# Fitting an antibody to an arginine-rich helical surface

How do you grip a surface where long, positively charged arginines lie among small polar residues, glycines and a few greasy side chains? That was the problem posed by this largely helical site on a carph-isopro domain-containing protein from Phenylobacterium. Every structure and binding effect here was computed, not measured.

Our target: MTTVRQIISRCGGNRVVAEWLGLDRSAVQRWGIGNRVPAKHWAALIQEAGKRGVVVTVDELLPPGVPLKPAKPSSPSKQEAA

Our starting antibody Fv: VH: EVQLVESGGGLIQPGGSLRLSCAASGLTFSNYSMSWVRQAPGKGLEWVSVITVDGPTDYADSVKGRFTISRDNSKNTLYLQMNSLRAEDTAVYYCAREYNTWYSWGQGTLVTVSS VL: DIQMTQSPSSLSASVGDRVTITCQASQDVDNDLNWYQQKPGKAPKLLIYDSTNLYTGVPSRFSGSGSGTDFTFTISSLQPEDIATYYCQQAFVFPYTFGQGTRLEIK

The two are predicted to dock like this:
């Protein structure tokens, strides 16, 4: 299972990811510590990585144990794209 | 000026417990991730634990399950609860504030675990 | 985790000598490498950040260079007060790991 630290390393480290997204390096560091990228940053992260030939998927960004689809179809819901 | 002052170190027998404190001043404490870093006598620096501004924590494998990091932002204080202490935990423990990926350090507090 | 290896482990030099310490990372860490000085009985103190930048108040005889995996820390003219152990630290990705240290003595 890919960790957020591994994703950050693949992308070029805390400094590079922070520069891509206009964030402080400390914010990206905290993602690695908590093993979670805030969902508001997923689209931009995937896009910026892709511009540089780095593949980051929504599946890798999901917190551990979060299903890609609802297990119970009784509620109106949609699978969110990153 | 940022000041970090550790306290709570001392001599303890193996299996004992200690709680370290780090009083912070000269900063908006709640804005910073905080770490404990230790140094055994005559040895190098070893990161021990981190707590982020928003709560997530992490630990070195050597202390997982025995040490608990916490913070009280209303008191500008970082804590390390150390349980089940072992001789290899003997070290100076530094409080460290993370800023732009480098540490600002306190002066440390000595913990000695010996029979 | 990223391993940081310093060379040498210790050295002795005379006042006025040029001193060089190297640090090698187990993977590319770009220029995200810091240098600390630790005097006996004291906490580490930041000297160099992001490989080459001198921290505020640090004497200009200290310098750093390198990127990727190979880094160099230099004291251009050693002074008696430079007796210390020097540590590199990568800041590329957490956990930020340290070299084992280089103990510097004056002859």
């Amino acid at each position: 299972m890919t960790t957020v630290r591994q994703i950050i390393s693949r992308c070029g480290g805390n400094r590079v990811v922070a520069e891509w997204l206009g964030l402080d390096r400390s914010a990206v560091q905290r993602w690695g510590i908590g093993n979670r990228v805030p969902a508001k940053h997923w689209a931009a992260l995937i896009q910026e990585a892709g511009k540089r030939g780095v593949v980051v998927t929504v599946d890798e960004l999901l917190p551990p144990g979060v299903p890609l689809k609802p297990a119970k179809p009784s509620s109106p819901s949609k699978q969110e794209a990153a | 000026e940022v000041q970090l002052v550790e306290s709570g170190g001392g001599l303890i027998q193996p299996g004992g417990s200690l709680r370290l404190s780090c009083a912070a001043s000269g900063l908006t404490f709640s804005n910073y991730s905080m770490s404990w870093v230790r140094q055994a006598p005559g040895k190098g620096l070893e990161w021990v634990s981190v707590i982020t501004v928003d709560g997530p924590t992490d630990y070195a494998d050597s202390v997982k399950g025995r040490f608990t990091i916490s913070r009280d932002n209303s008191k500008n204080t970082l804590y390390l609860q150390m349980n089940s202490l072992r001789a290899e935990d003997t070290a100076v423990y530094y409080c460290a504030r993370e800023y732009n990926t480098w540490y600002s350090w306190g002066q440390g507090t000595l913990v000695t675990v010996s029979s | 985790d990223i391993q940081m290896t310093q060379s040498p482990s210790s050295l002795s030099a005379s006042v006025g000598d040029r001193v060089t310490i190297t640090c090698q990372a187990s993977q590319d860490v770009d220029n995200d490498l810091n240098w600390y000085q630790q005097k006996p009985g004291k906490a580490p103190k930041l000297l160099i950040y992001d490989s080459t930048n001198l921290y505020t108040g640090v004497p200009s005889r200290f310098s750093g260079s390198g990127s990727g995996t190979d880094f160099t820390f230099t004291i251009s003219s050693l002074q008696p007060e430079d007796i210390a152990t020097y540590y590199c630290q990568q800041a590329f990705v957490f956990p930020y790991t340290f070299g084992q240290g280089t103990r510097l003595e004056i002859k």

Numbering runs sequentially along each chain. Binder residues carry VH or VL; the rest are the target's.

At the outset, VH Asp58 formed a salt bridge with Arg5, VL Asp30 and VL Asp32 with Arg15, and VL Asp50 with Arg25. VH CDR2 covered Arg30, Ile33 and Gly34, while VL CDR3 reached from Arg5 to Ile33. Each candidate was built on, and compared with, the best design so far, our baseline.

## VH valine 53 to alanine, VL aspartate 30 to glutamate

The call for this pair was that predicted binding went up. VH Val53 had rested against Arg30, which alanine only grazed. The longer VL Glu30 kept the salt bridge to Arg15 and also reached Val16. That reach may have helped, but neither change was tested alone. Both entered the baseline.

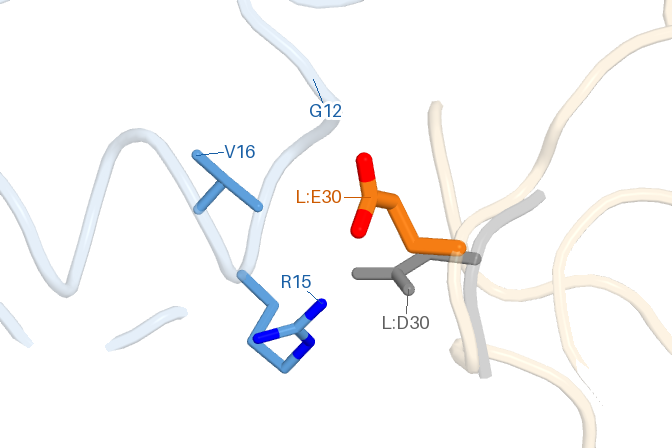
VL aspartate 30 to glutamate, with the old side chain gray, the new one orange, and target Gly12, Arg15 and Val16 blue. Dashes in these pictures mark polar contacts in a single prediction; only those that persist from model to model count as bonds in the text.

## VL proline 95 to arginine, VL tyrosine 96 to leucine

Once these were introduced, the candidate became a far weaker binder in the model and could not be placed reliably. VL Pro95 had brushed Arg5; VL Tyr96 had hydrogen-bonded to Asn14 and leaned on Gln29. Losing proline's rigidity while adding positive charge near Arg5 was a plausible cause, though unproven.

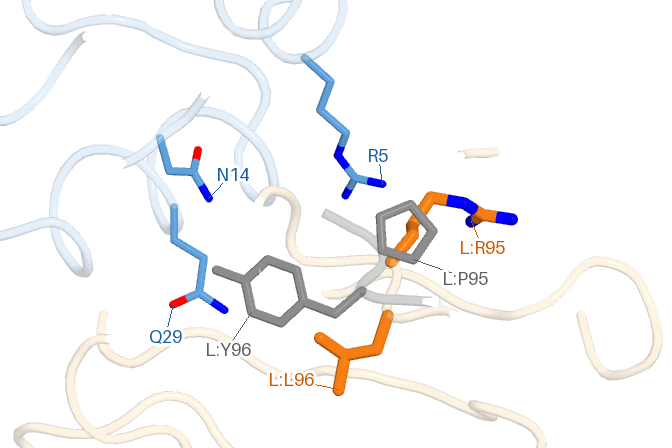
VL proline 95 to arginine and VL tyrosine 96 to leucine, overlaid on the earlier pose near Arg5, Asn14 and Gln29.

## VH proline 56 to asparagine, VL valine 93 to threonine

Against the baseline, this candidate's predicted affinity was much lower. VH Pro56 had lain against Gly34, and VL Val93 against Arg5 and Ile8. No dependable pose emerged. Both changes made nonpolar contact residues more polar, and either could have been responsible.

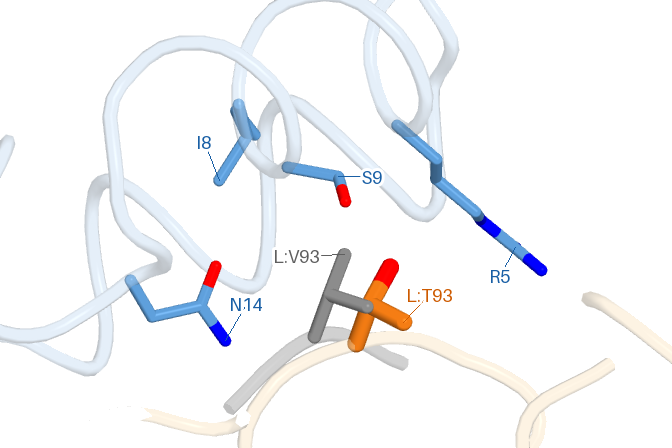
VL valine 93 to threonine, overlaid on the earlier pose beside Arg5, Ile8, Ser9 and Asn14.

## VL aspartate 50 to tyrosine

The computed effect of this change was strongly unfavorable. VL Asp50 had paired with Arg25, and a neutral ring cannot supply that countercharge. With the new pose uncertain, the missing salt bridge was the likeliest explanation.

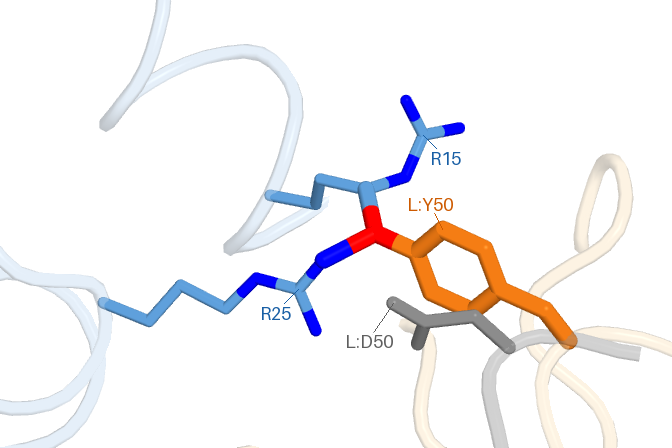
VL aspartate 50 to tyrosine, with Arg15 and Arg25.

## VH threonine 52 to tryptophan, VL valine 93 to glutamine

These changes were predicted to be sharply affinity-reducing, and left the complex poorly defined. VH Thr52 had nestled against Arg30 and Ile33, where tryptophan may have been too bulky. Glutamine also put a polar group where VL Val93 had met Ile8, so the blame could not be assigned.

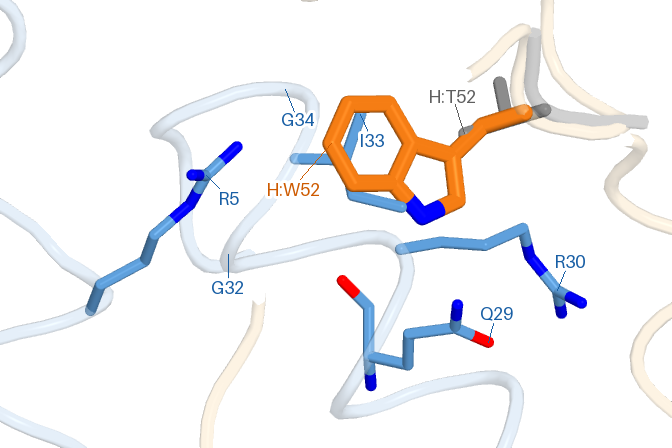
VH threonine 52 to tryptophan, overlaid on the earlier pose near Arg30, Ile33 and Gly34.

## VH valine 50 to asparagine

Modelled affinity after this change was greatly reduced. VH Val50 had made a hydrophobic contact with Ile33. The candidate gave no trustworthy pose, but an amide needs hydrogen-bond partners, and an isoleucine side chain offers none.

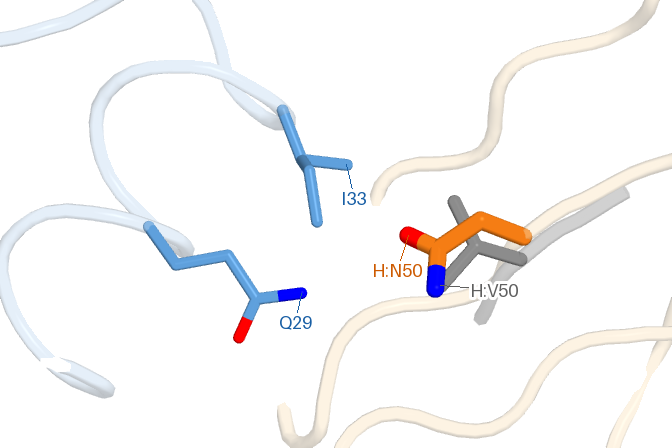
VH valine 50 to asparagine, overlaid on the earlier pose with Gln29 and Ile33.

## VL phenylalanine 94 to glycine

Here the call was a large rise in predicted binding. The phenylalanine ring had sat against Ile33; glycine instead hydrogen-bonded through its backbone to Arg5 and Gln29. Removing the side chain probably let the loop settle where its main chain could do the work. VL Gly94 joined the baseline.

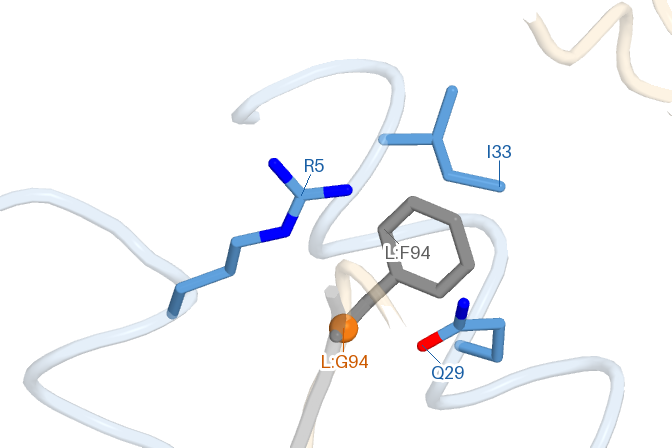
VL phenylalanine 94 to glycine, with Arg5, Gln29 and Ile33.

## VH threonine 57 to valine, VL glycine 94 to threonine

With these introduced, the model described a much weaker binder. VH position 57 only skimmed Ile33, before and after. VL Thr94 lost the backbone bond to Gln29 but kept the one to Arg5, added a side-chain bond there, and touched Gln29 and Ile33. VH Ser33 and VH Glu98 gained hydrogen bonds to Gln29, and VH Thr101 to Arg25. So the contacts did not readily explain the drop, although glycine's flexibility may have been missed.

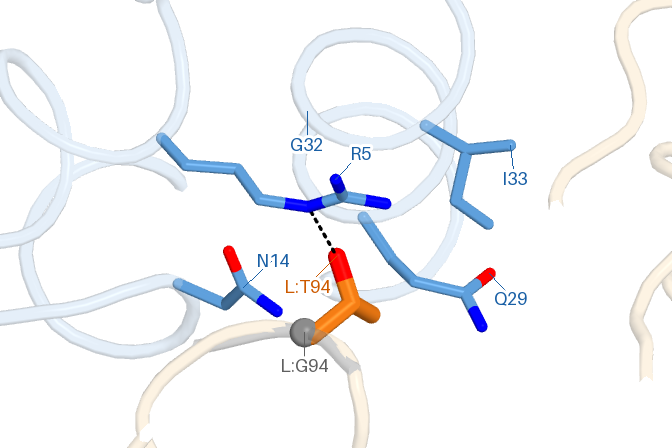
VL glycine 94 to threonine, with Arg5, Asn14, Gln29 and Ile33.

## VH threonine 52 to tyrosine

This candidate's computed affinity fell far below the baseline, with no reliable placement on the target. Because this change stood alone, it suggested that an aromatic ring fitted poorly where compact threonine had met Arg30 and Ile33.

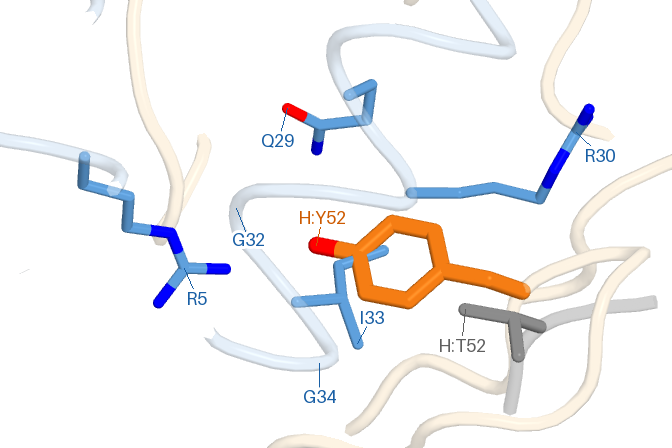
VH threonine 52 to tyrosine, overlaid on the earlier pose near Gln29, Arg30 and Ile33.

## VL asparagine 31 to arginine, VL phenylalanine 92 to glutamine

The predicted effect of this pair was unfavorable. VL Asn31 had hydrogen-bonded to Arg15; arginine instead pressed a like charge against it. VL Gln92 kept phenylalanine's backbone bond to Asn14 and its contacts with Gly12 and Gly13, and added a bond to the Gly12 backbone, but lost Ser9. Repulsion, the missing ring, or both may have been the cost.

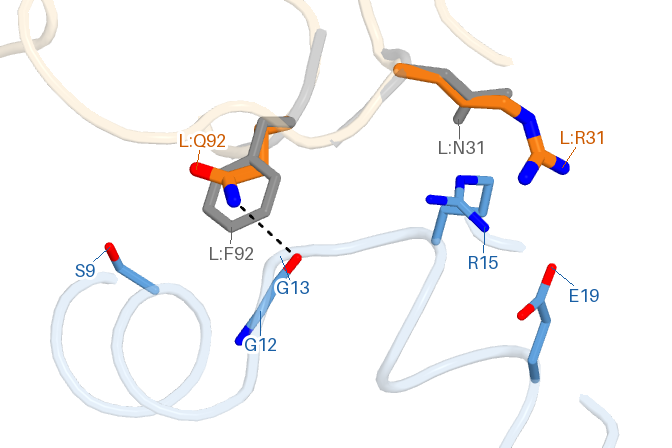
VL asparagine 31 to arginine and VL phenylalanine 92 to glutamine near Ser9, Gly12, Gly13 and Arg15, with the old binder overlaid on the new pose.

## VL glutamate 30 to aspartate, VL glycine 94 to aspartate

In the modelled complex, these changes were strongly affinity-reducing. VL Asp30 still paired with Arg15. VL Asp94 touched Arg5, Gln29 and Ile33 and hydrogen-bonded to Gln29, as VH Glu98 now did, but glycine's backbone bonds were gone. Their loss was the likelier cause, though not isolated. Notice that an acid beside Arg5 did not guarantee a salt bridge.

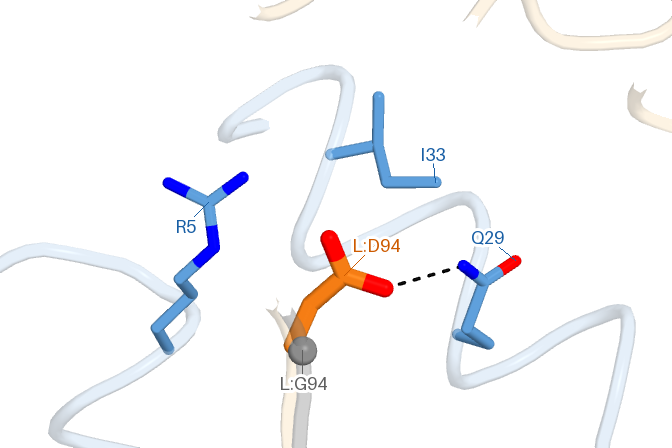
VL glycine 94 to aspartate, with Arg5, Gln29 and Ile33.

## VL asparagine 31 to glycine, VL tyrosine 96 to leucine

Predicted affinity after these changes was improved. VL Gly31 gave up the hydrogen bond to Arg15, and VL Leu96 gave up the one to Asn14 while staying against Gln29. In return, the backbones of VL Ala91 and VL Phe92 gained bonds to Asn14, and that of VH Asn100 to Ser26. Smaller side chains perhaps allowed closer seating, though neither could be credited alone.

Both entered the baseline. Leucine's presence here also cast suspicion on VL Arg95 in their earlier pairing, although the background differed.

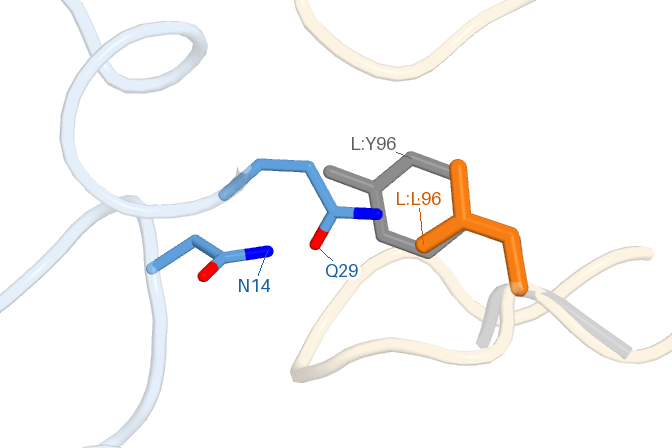
VL tyrosine 96 to leucine, with Asn14 and Gln29.

## VL leucine 96 to glutamate

The call for this change was a steep fall in predicted binding. Where leucine had fitted against Gln29, glutamate made only glancing contact with it and Asn14, and the newly gained backbone bonds to Asn14 and Ser26 vanished. A carboxylate is costly to pull out of water, and these neutral neighbors probably could not compensate.

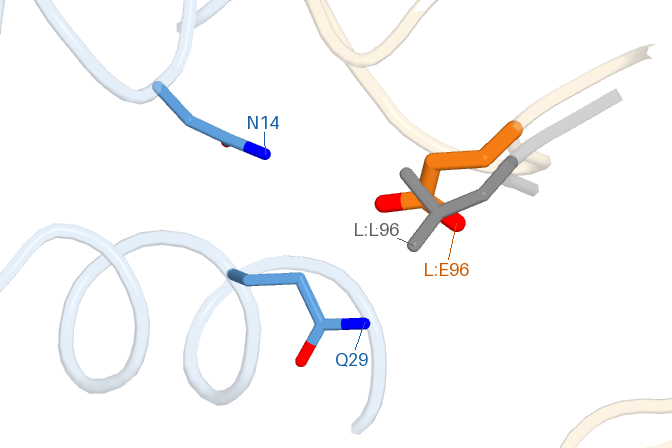
VL leucine 96 to glutamate, with Asn14 and Gln29.

## VH glutamate 98 to lysine

Once lysine was introduced, the candidate was expected to bind far more weakly, and its pose was unresolved. VH Glu98 had scarcely touched Gln29, so direct contact explained little. Reversing a charge opposite an arginine-rich surface may have caused repulsion at a distance.

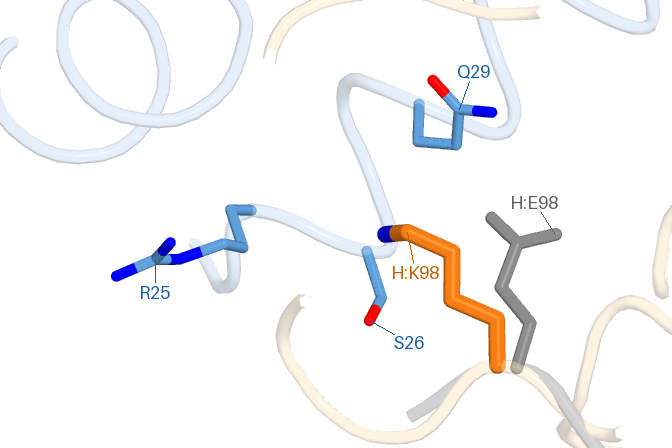
VH glutamate 98 to lysine, overlaid on the earlier pose with Arg25, Ser26 and Gln29.

## VH threonine 52 to glutamine, VL proline 95 to lysine

Relative to the baseline, predicted affinity was far lower, with no convincing pose. Glutamine lengthened the side chain facing Arg30 and Ile33, while lysine replaced the proline resting on Arg5 with a positive charge. Either could have upset the fit.

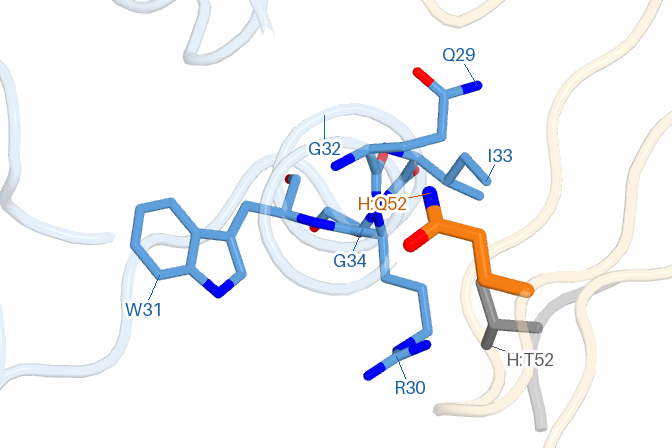
VH threonine 52 to glutamine, overlaid on the earlier pose near Gln29, Arg30 and Ile33.

## VH threonine 52 to tyrosine, VH threonine 101 to serine

The computed effect here was heavily unfavorable. VH Tyr52 kept the contacts with Arg30 and Ile33 and hydrogen-bonded to Gln29. But VH Val50 left Ile33, VH Pro56 left Gly34, and VH Asn100 lost its bond to Ser26, as though the ring had wedged the chain away. Serine may have contributed too: VH Thr101 had lain against Arg25 and Gln29, whereas VH Ser101 merely brushed Arg25.

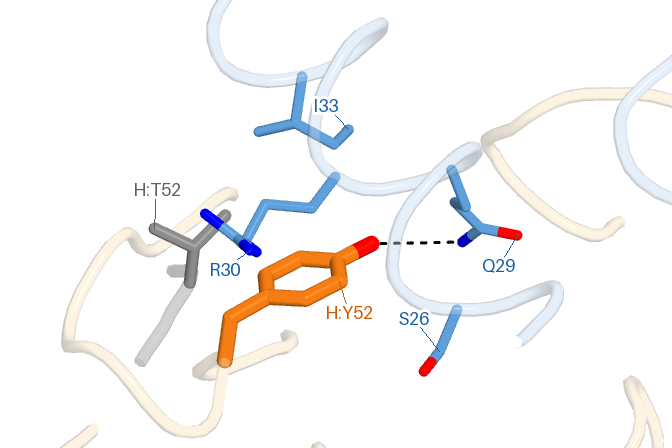
VH threonine 52 to tyrosine, with Ser26, Gln29, Arg30 and Ile33.

## The resulting design and what the target wanted

The best design carried VH Ala53 and VL Glu30, Gly31, Gly94 and Leu96. It was predicted to bind far better than the start, with a confidently modelled interface.

Its sequence: VH: EVQLVESGGGLIQPGGSLRLSCAASGLTFSNYSMSWVRQAPGKGLEWVSVITADGPTDYADSVKGRFTISRDNSKNTLYLQMNSLRAEDTAVYYCAREYNTWYSWGQGTLVTVSS VL: DIQMTQSPSSLSASVGDRVTITCQASQDVEGDLNWYQQKPGKAPKLLIYDSTNLYTGVPSRFSGSGSGTDFTFTISSLQPEDIATYYCQQAFVGPLTFGQGTRLEIK

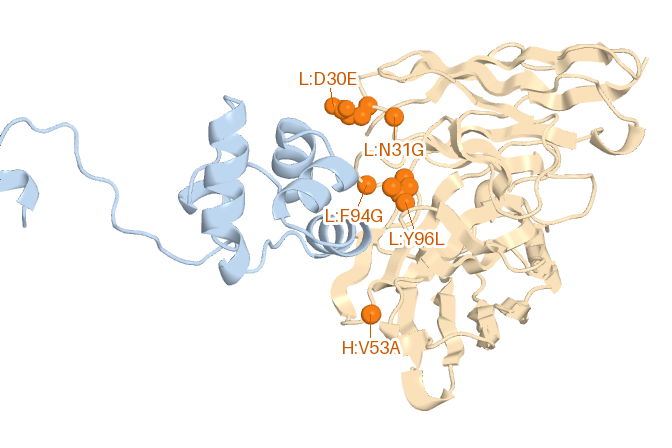
The final complex, with the target pale blue, the binder pale orange, and side chains that differ from the start as orange spheres.

The predictions favored acids facing the arginines: VL Asp50 at Arg25, VL Glu30 and VL Asp32 at Arg15, and VH Asp58 at Arg5, though the last two were never varied. They favored compact residues around Ile33 and Gly34, namely VH Val50, Thr52 and Pro56, and nonpolar ones at VL Phe92, Val93 and Pro95, spanning Arg5 to Gly13. Several of those preferences rested only on paired changes.

Near Asn14 and Gln29, they favored room for backbone hydrogen bonds, with glycine at VL 94 and uncharged leucine at VL 96. What they advised against was added positive charge, bulk at VH 52, a polar group at VH 50, any tested side chain at VL 94, and acids with no positive partner.